Side-chain swaps in a nanobody against a bacterial TPM domain-containing protein

The starting design is a 121-residue nanobody (VHH), modelled with all three CDR loops against a bacterial TPM domain-containing protein.

Target sequence: MRQALLVLLVCLCLPSAADAQRLHKEKWYQEQWCSEHGGQAEVVLSDSTRADCITATHAVEHDFGPKWAEAIGQALYYSLQTGKRAGIVLILEDQRDRVYWLRLNSTIQHFKLPIDTWAIGAGAVN

Starting nanobody: QVQLQESGGGLVQPGGSLRLSCAASGFYLYYGVMSWVRQAPGEGREWVSSIELVFGDIYYADSVKGRFTIARDNVKNTLYLLMDSLKSDDTAVYYCARSDGNRPRGKYDYWGQGTQVTVSS

This is the structural model for those sequences.
């Protein structure tokens, strides 16, 4: 009967890992978007950092939804380094990721940040 | 390179149905906005329906709501417009159009060649 308490406490109903599930790696999304926009992927900059995608007009960071705030800093930095407009492609694999899209764009709009944004998904309808 | 190819247009009687297809190549239906836009002879382009591809949100013009259905098939990489209860006012060339989601409303980056729909007795 003591073993039942341990089994009960290990109730694996916590779905936190499922919420972080990746349908594809970041590079898969980057390749789709960057190719469509005629960009050069994985550009090593003069300070040895690497920009995800450089187009004719933008330096573009690709990040999953939960990293929306980090993406702002990275996009602005790569814009500084390249002289191009800052861009973010936010990867949103699930309906629950709407919140990150809203946070990103409301922050940019409120502070008038010079960042253009795109969303990309896995093609699932939900 | 991005291409859009419409098909499925034709002559139909009032009250009839058609299914339009838009085969997409050079990109997947994973992001941006896909739209149907129509143009009757001597008129400007009229937006018909859109689907936002990341979340699947769907929008219709009031003139077609309840009669037309936009849908996508990611396996075939194809957008559809199912048209029911067709009226003579639906006679037009129907275009499939795409925006990458960073364009002003009603602005599209790519257009198909169009398919003619004629509703007449």

Numbering runs sequentially along each chain, with no antibody scheme. In CDR1, Tyr28 rests against target Gln32, Tyr30 lies along the target loop at Gly121 to Gly123, and Tyr31 sits among target Trp33, His37 and Ile120. In CDR2, Val54 and Phe55 cover target Leu92, while Asp57 forms a salt bridge with target Arg98. In CDR3, the binder's own Arg98 pairs with target Glu36, and Asp100 and Asn102 meet target Trp118.

Nothing here is measured in a lab: the structures are predictions, and each effect is judged by how a structure prediction model scores the interface. Each step applies swaps to the template, meaning the best binder design so far, and is compared with it.

1. Tyr31→Phe/Val54→Phe scores below the template. Phe31 lacks the hydroxyl with which tyrosine can hydrogen-bond to target Glu36, and Phe54 puts a ring where a small valine fits against target Leu92, Ala119 and Ile120. The variant has no reliable pose, so a lost bond and crowding are both inferences.

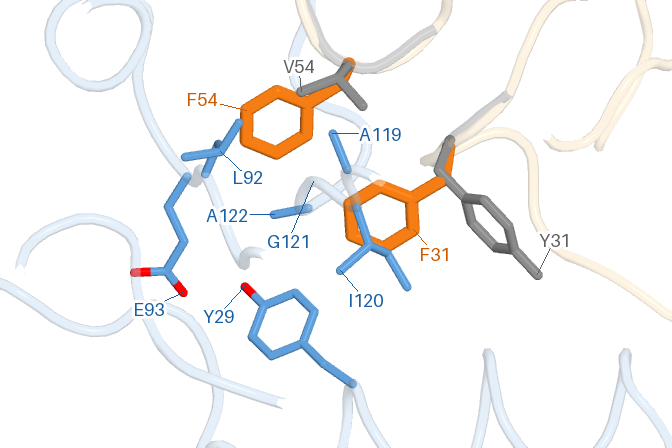
Tyr31→Phe/Val54→Phe laid onto the template's pose, with old side chains gray, new ones orange and target residues, including Leu92, Ala119 and Ile120, blue. In every panel, a dashed line is a polar contact in that particular model; the description keeps to bonds found in a majority of the models.

2. Phe27→Asn/Asn102→Leu is predicted to be strongly deleterious. Phe27 only grazes target Glu36, while Asn102 leans on target Trp118. The model cannot place this variant with confidence. Leucine may lack a useful polar group, or the Phe27 ring may be needed to support CDR1 from within.

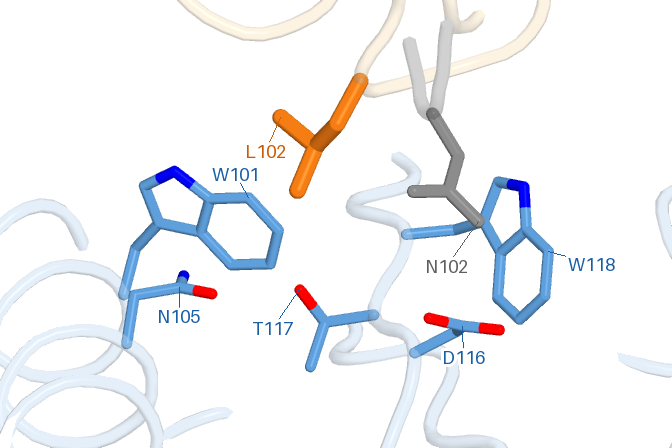
Asn102→Leu on the template's pose, near target Trp101, Thr117 and Trp118.

3. Arg98→His/Asp100→Glu gives a much poorer predicted binder. In the template, binder Arg98 bridges to target Glu36, and Asp100 hydrogen-bonds to target His37 and Trp118. The new contacts are uncertain, but histidine is shorter than arginine and mostly uncharged, and glutamate may carry its carboxylate too far.

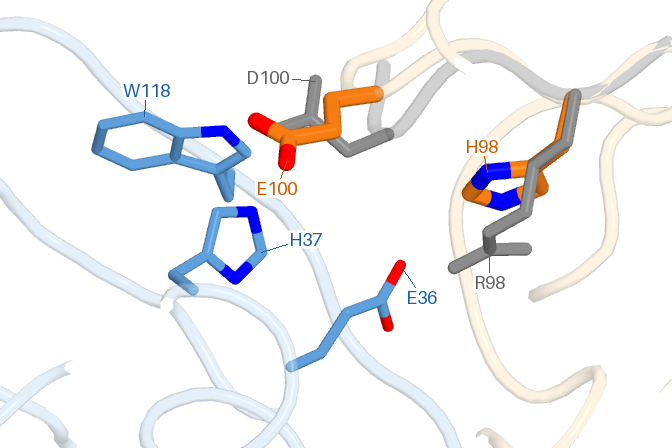
Arg98→His/Asp100→Glu overlaid on the template, with target Glu36, His37 and Trp118.

4. Phe55→Val/Arg98→Asn is expected to reduce affinity. Phe55 spreads across target Leu92, Gln95, Asp97 and Arg98, a surface that valine is probably too small to cover. Asparagine also removes the charge that pairs with target Glu36. No dependable structure emerges, and either swap could be responsible.

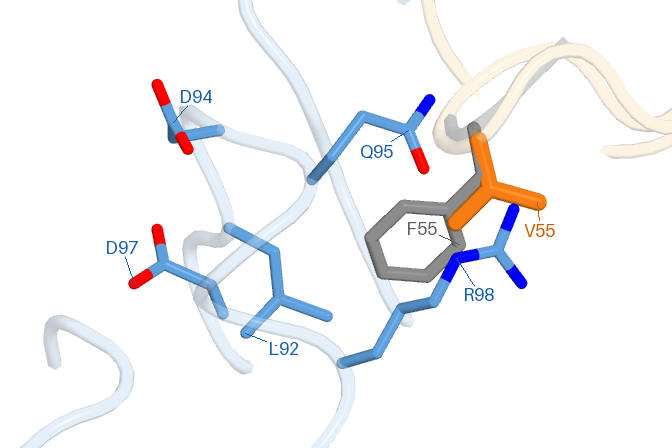
Phe55→Val on the template's pose, beside target Leu92, Gln95 and Arg98.

5. With Phe27→Leu/Phe55→His, the design scores below the template. Histidine keeps a ring at 55, but a smaller, more polar one that may suit target Leu92 less well. Leu27 replaces a residue at the fringe of the interface, and its share is unknown. The binding geometry is unresolved.

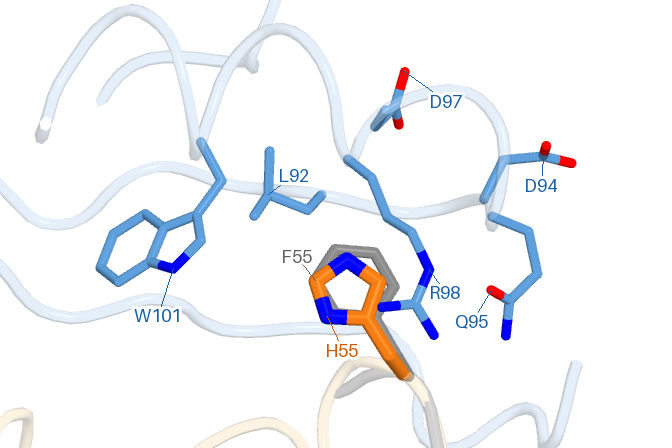
Phe55→His overlaid on the template, among target Leu92, Gln95, Arg98 and Trp101.

6. Asp100→Val/Asn102→Tyr scores far below the template. A valine side chain cannot make the hydrogen bonds that Asp100 forms with target His37 and Trp118, and tyrosine adds considerable bulk beside the same tryptophan. Both are plausible costs, though there is no trustworthy pose to check them against.

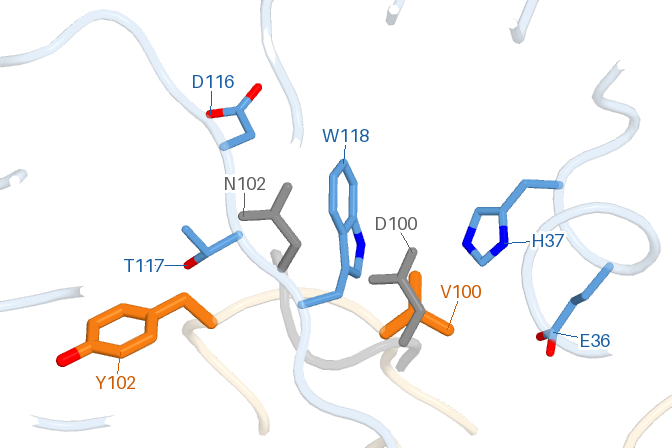
Asp100→Val/Asn102→Tyr on the template's pose, facing target His37, Thr117 and Trp118.

7. A large drop in affinity is predicted for Tyr31→Arg/Phe55→Leu. Two well-connected aromatic rings go at once, and the model finds no convincing placement. Arginine would bring charge against target Trp33 and Ile120, while leucine stays hydrophobic but lacks the flat face that Phe55 offers the target.

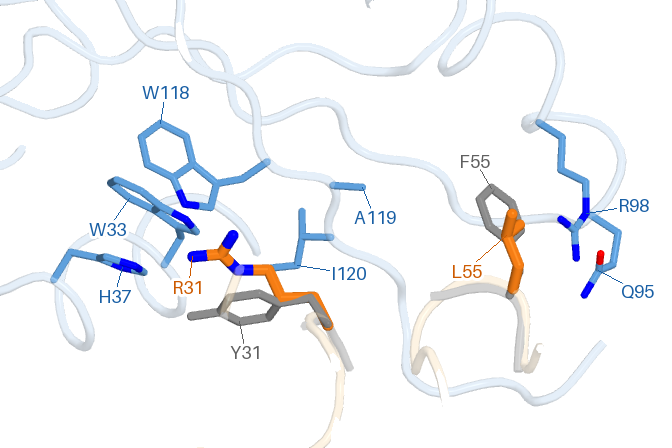
Tyr31→Arg/Phe55→Leu overlaid on the template, with target Trp33, His37, Gln95 and Ile120.

8. Phe27→His/Phe55→Arg is a far poorer predicted binder. If the loop stayed put, Arg55 would sit near the like charge of target Arg98 and over hydrophobic Leu92. That is only a likely explanation, since the pose is uncertain and position 27 changes too.

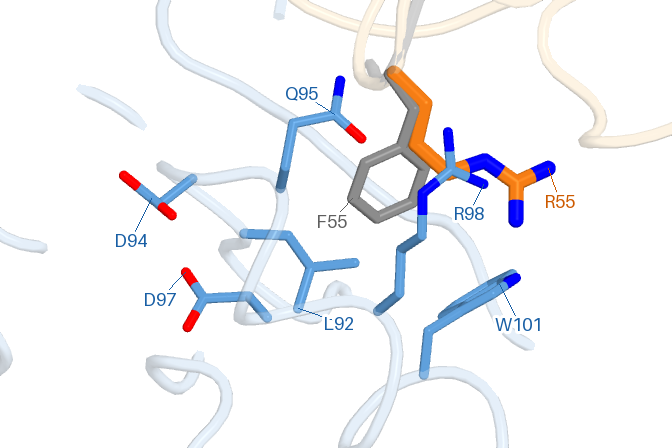
Phe55→Arg on the template's pose, near target Leu92, Asp97 and Arg98.

9. Tyr30→Leu/Asp57→Ser is predicted to be deleterious. Tyr30 contacts target Trp28, Ala122 and Gly123, and how much of this leucine preserves cannot be read from the model. Serine cannot keep the salt bridge to target Arg98, which makes it a reasonable suspect. The starting design is still the template.

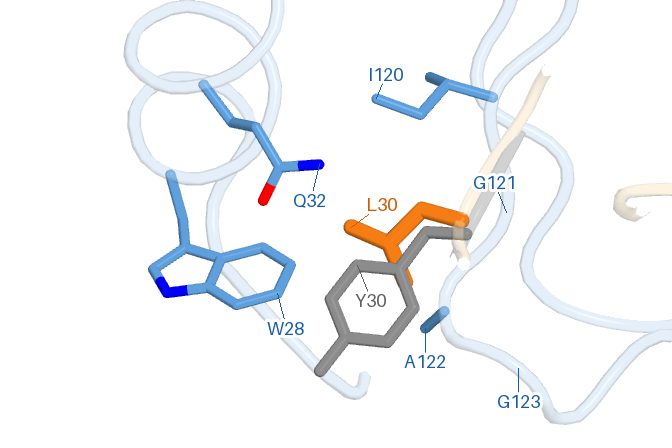
Tyr30→Leu with target Trp28, Gln32 and Gly121 to Gly123.

10. Tyr28→Thr/Tyr30→Asn scores above the template. Both tyrosines trade their ring contacts for hydrogen bonds to target Gln32. Asn30 keeps the main-chain bond to target Gly121 and adds one from its side chain to that glycine's backbone. Small polar residues appear to suit these partners, and both swaps are carried forward.

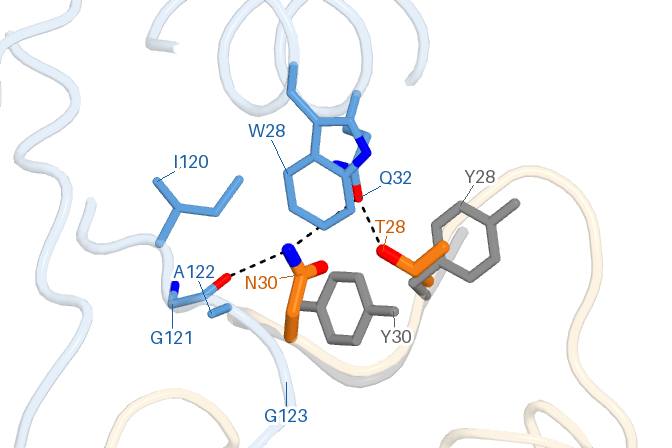
Tyr28→Thr/Tyr30→Asn beside target Trp28, Gln32 and Gly121.

11. Thr28→Gln/Asn30→Leu is expected to enhance affinity. The side-chain hydrogen bonds just gained disappear, and Gln28 only brushes target Gln32. In exchange, Leu30 nestles against target Trp28, Gln32, Ile120 and Ala122, keeping the main-chain bond to Gly121, and Phe55 regains contact with target Asp97. Hydrophobic contact may make up for the lost bonds, which also adds suspicion to Asp57→Ser in step 9. This variant becomes the template.

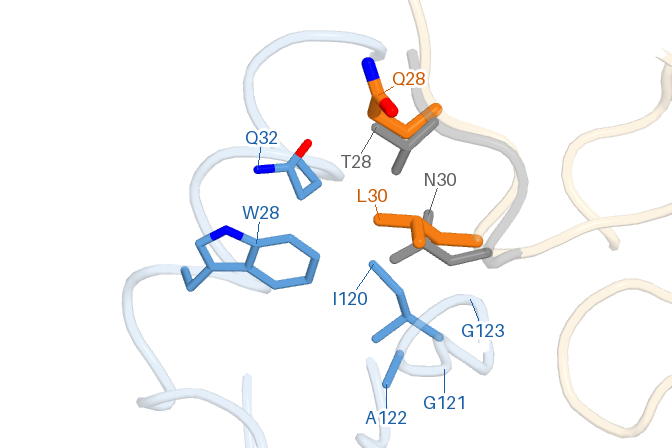
Thr28→Gln/Asn30→Leu among target Trp28, Gln32, Ile120 and Ala122.

12. For Leu30→Ile/Asn102→Glu, the prediction is strongly deleterious. Isoleucine branches next to the backbone and may fit poorly where leucine lies against the target loop. In this template Asn102 hydrogen-bonds to the backbone of target Thr117 and touches Trp118, whereas glutamate is longer, charged and unable to donate such a bond. Neither new residue can be located reliably.

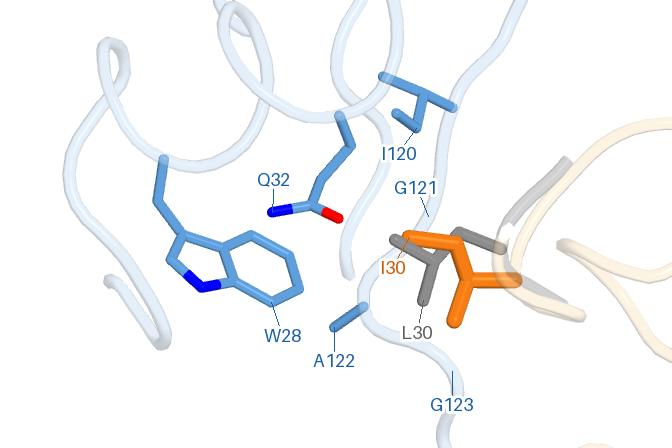
Leu30→Ile overlaid on the template, with target Trp28, Ile120 and Ala122.

13. Leu30→Asn/Ser99→Arg is a better predicted binder. Asn30 recovers its side-chain bonds to target Gln32 and Gly121, while Arg99, like the serine, has no persistent target contact. Elsewhere, Gln28 settles against target Gln32 and makes a backbone hydrogen bond to Glu36, and Asn102 shifts from target Trp118 to Trp101. Binder Arg98 loses its salt bridge, and Asp100 no longer presses against Trp118. Since the reverse swap at 30 is part of the gain in step 11, asparagine is not clearly superior to leucine, and Arg99 may help indirectly by reshaping CDR3. Both swaps enter the template.

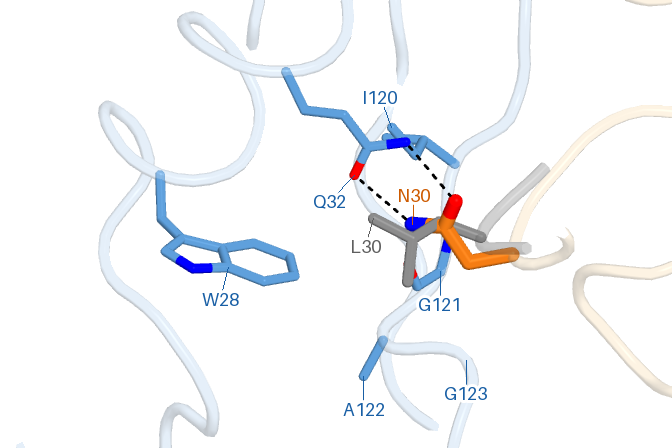
Leu30→Asn next to target Trp28, Gln32 and Gly121.

14. Asn30→Ser/Leu53→Gly scores far below the new template. Serine may be too short to span target Gln32 and Gly121. Leu53 has no lasting contact with the target, but glycine could loosen the loop that presents Val54 and Phe55. The predicted complex is too uncertain to confirm either idea.

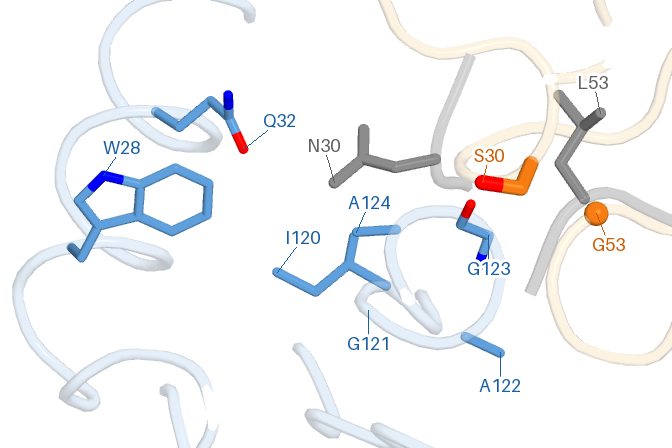
Asn30→Ser/Leu53→Gly with target Gln32, Ile120 and Gly121.

15. Asn30→Asp/Phe55→Tyr is expected to reduce affinity sharply. Both swaps look conservative, yet no clear binding mode remains. Aspartate lacks the amide donor that Asn30 can offer the backbone of target Gly121, and tyrosine's hydroxyl may find no room near target Leu92 and Gln95.

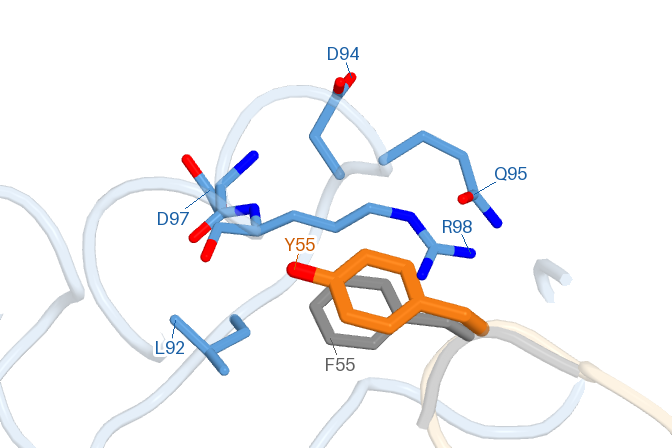
Phe55→Tyr on the template's pose, beside target Leu92, Asp94 and Gln95.

16. Phe27→Glu/Val54→Trp makes a much poorer predicted binder. Tryptophan probably overfills valine's place against target Leu92, Ala119 and Ile120, and Glu27 would bring a negative charge near target Glu36. Without a credible pose, crowding and repulsion both remain conjecture.

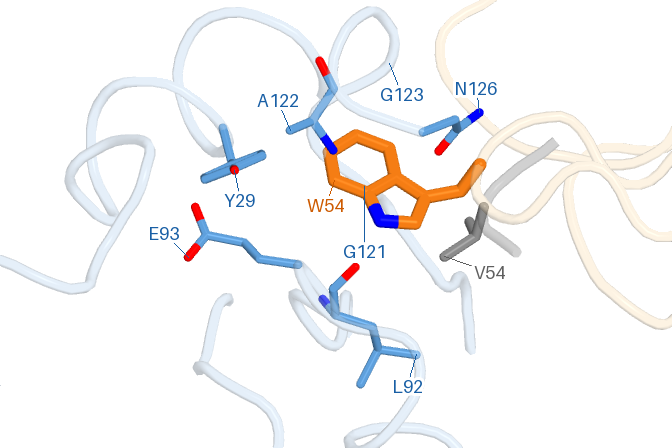
Val54→Trp overlaid on the template, near target Tyr29, Leu92 and Gly121.

17. Asn30→Tyr/Gly101→Glu is predicted to be highly deleterious. Tyrosine would give up the Asn30 side-chain bonds, although the starting design accommodates it. Gly101 skims target Thr117 and Trp118, where a long acidic side chain may not fit, perhaps explaining why the model settles on no arrangement.

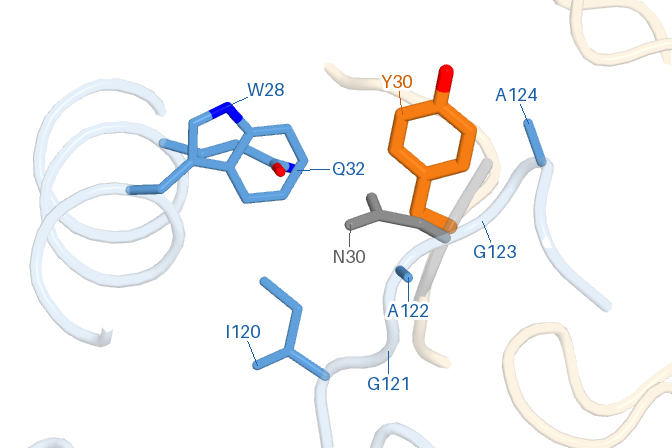
Asn30→Tyr on the template's pose, with target Trp28, Gln32 and Gly121.

18. Leu53→Ile/Gly101→Ala scores far below the template. Contacts do not explain this, as neither original residue engages the target much and the variant cannot be placed securely. CDR3 may need glycine's small size or backbone freedom, or isoleucine's branching may disturb CDR2.

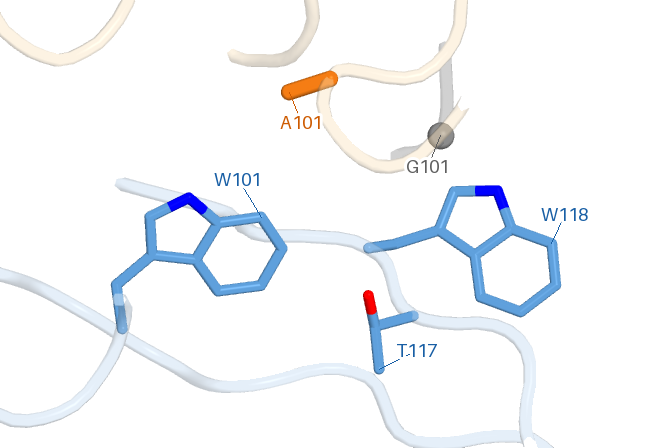
Gly101→Ala overlaid on the template, beside target Trp101, Thr117 and Trp118.

The best design overall comes from step 13 and differs from the start by Tyr28→Gln/Tyr30→Asn/Ser99→Arg. It scores far above the starting design, and its interface is predicted with moderate confidence.

Final nanobody: QVQLQESGGGLVQPGGSLRLSCAASGFQLNYGVMSWVRQAPGEGREWVSSIELVFGDIYYADSVKGRFTIARDNVKNTLYLLMDSLKSDDTAVYYCARRDGNRPRGKYDYWGQGTQVTVSS

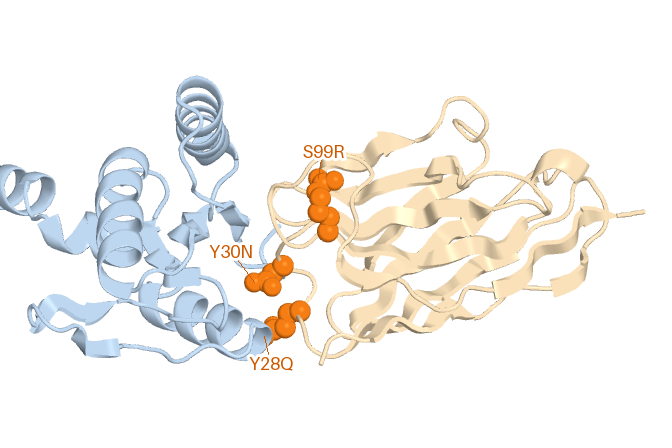
The whole final complex, with the target pale blue, the binder pale orange and the side chains that differ from the start as orange spheres.

In CDR1, the predictions favor something smaller than tyrosine at 28 and 30. Gln28 lies against target Gln32, and position 30 holds its main-chain bond to target Gly121 with either a hydrogen-bonding asparagine or a hydrophobic leucine. Tyr31 supplies a ring for target Trp33, His37 and Ile120 and a hydroxyl for Glu36. In CDR2, they favor compact Val54 and aromatic Phe55 over target Leu92, with acidic Asp57 facing target Arg98. In CDR3, they favor short polar side chains: Asp100 for target His37 and Trp118, and Asn102, which in the final design touches target Trp101 and hydrogen-bonds to Asn105 and Thr117. Any benefit from Arg99 appears indirect.

The predictions argue against bulk at 54, replacing Tyr31 or Phe55, removing the charge at 57, and altering Asp100, Gly101 or Asn102. Phe27 and Leu53 also seem best kept, despite having little or no target contact. Every swap is tested in a pair, so each of these preferences for a single position is an inference.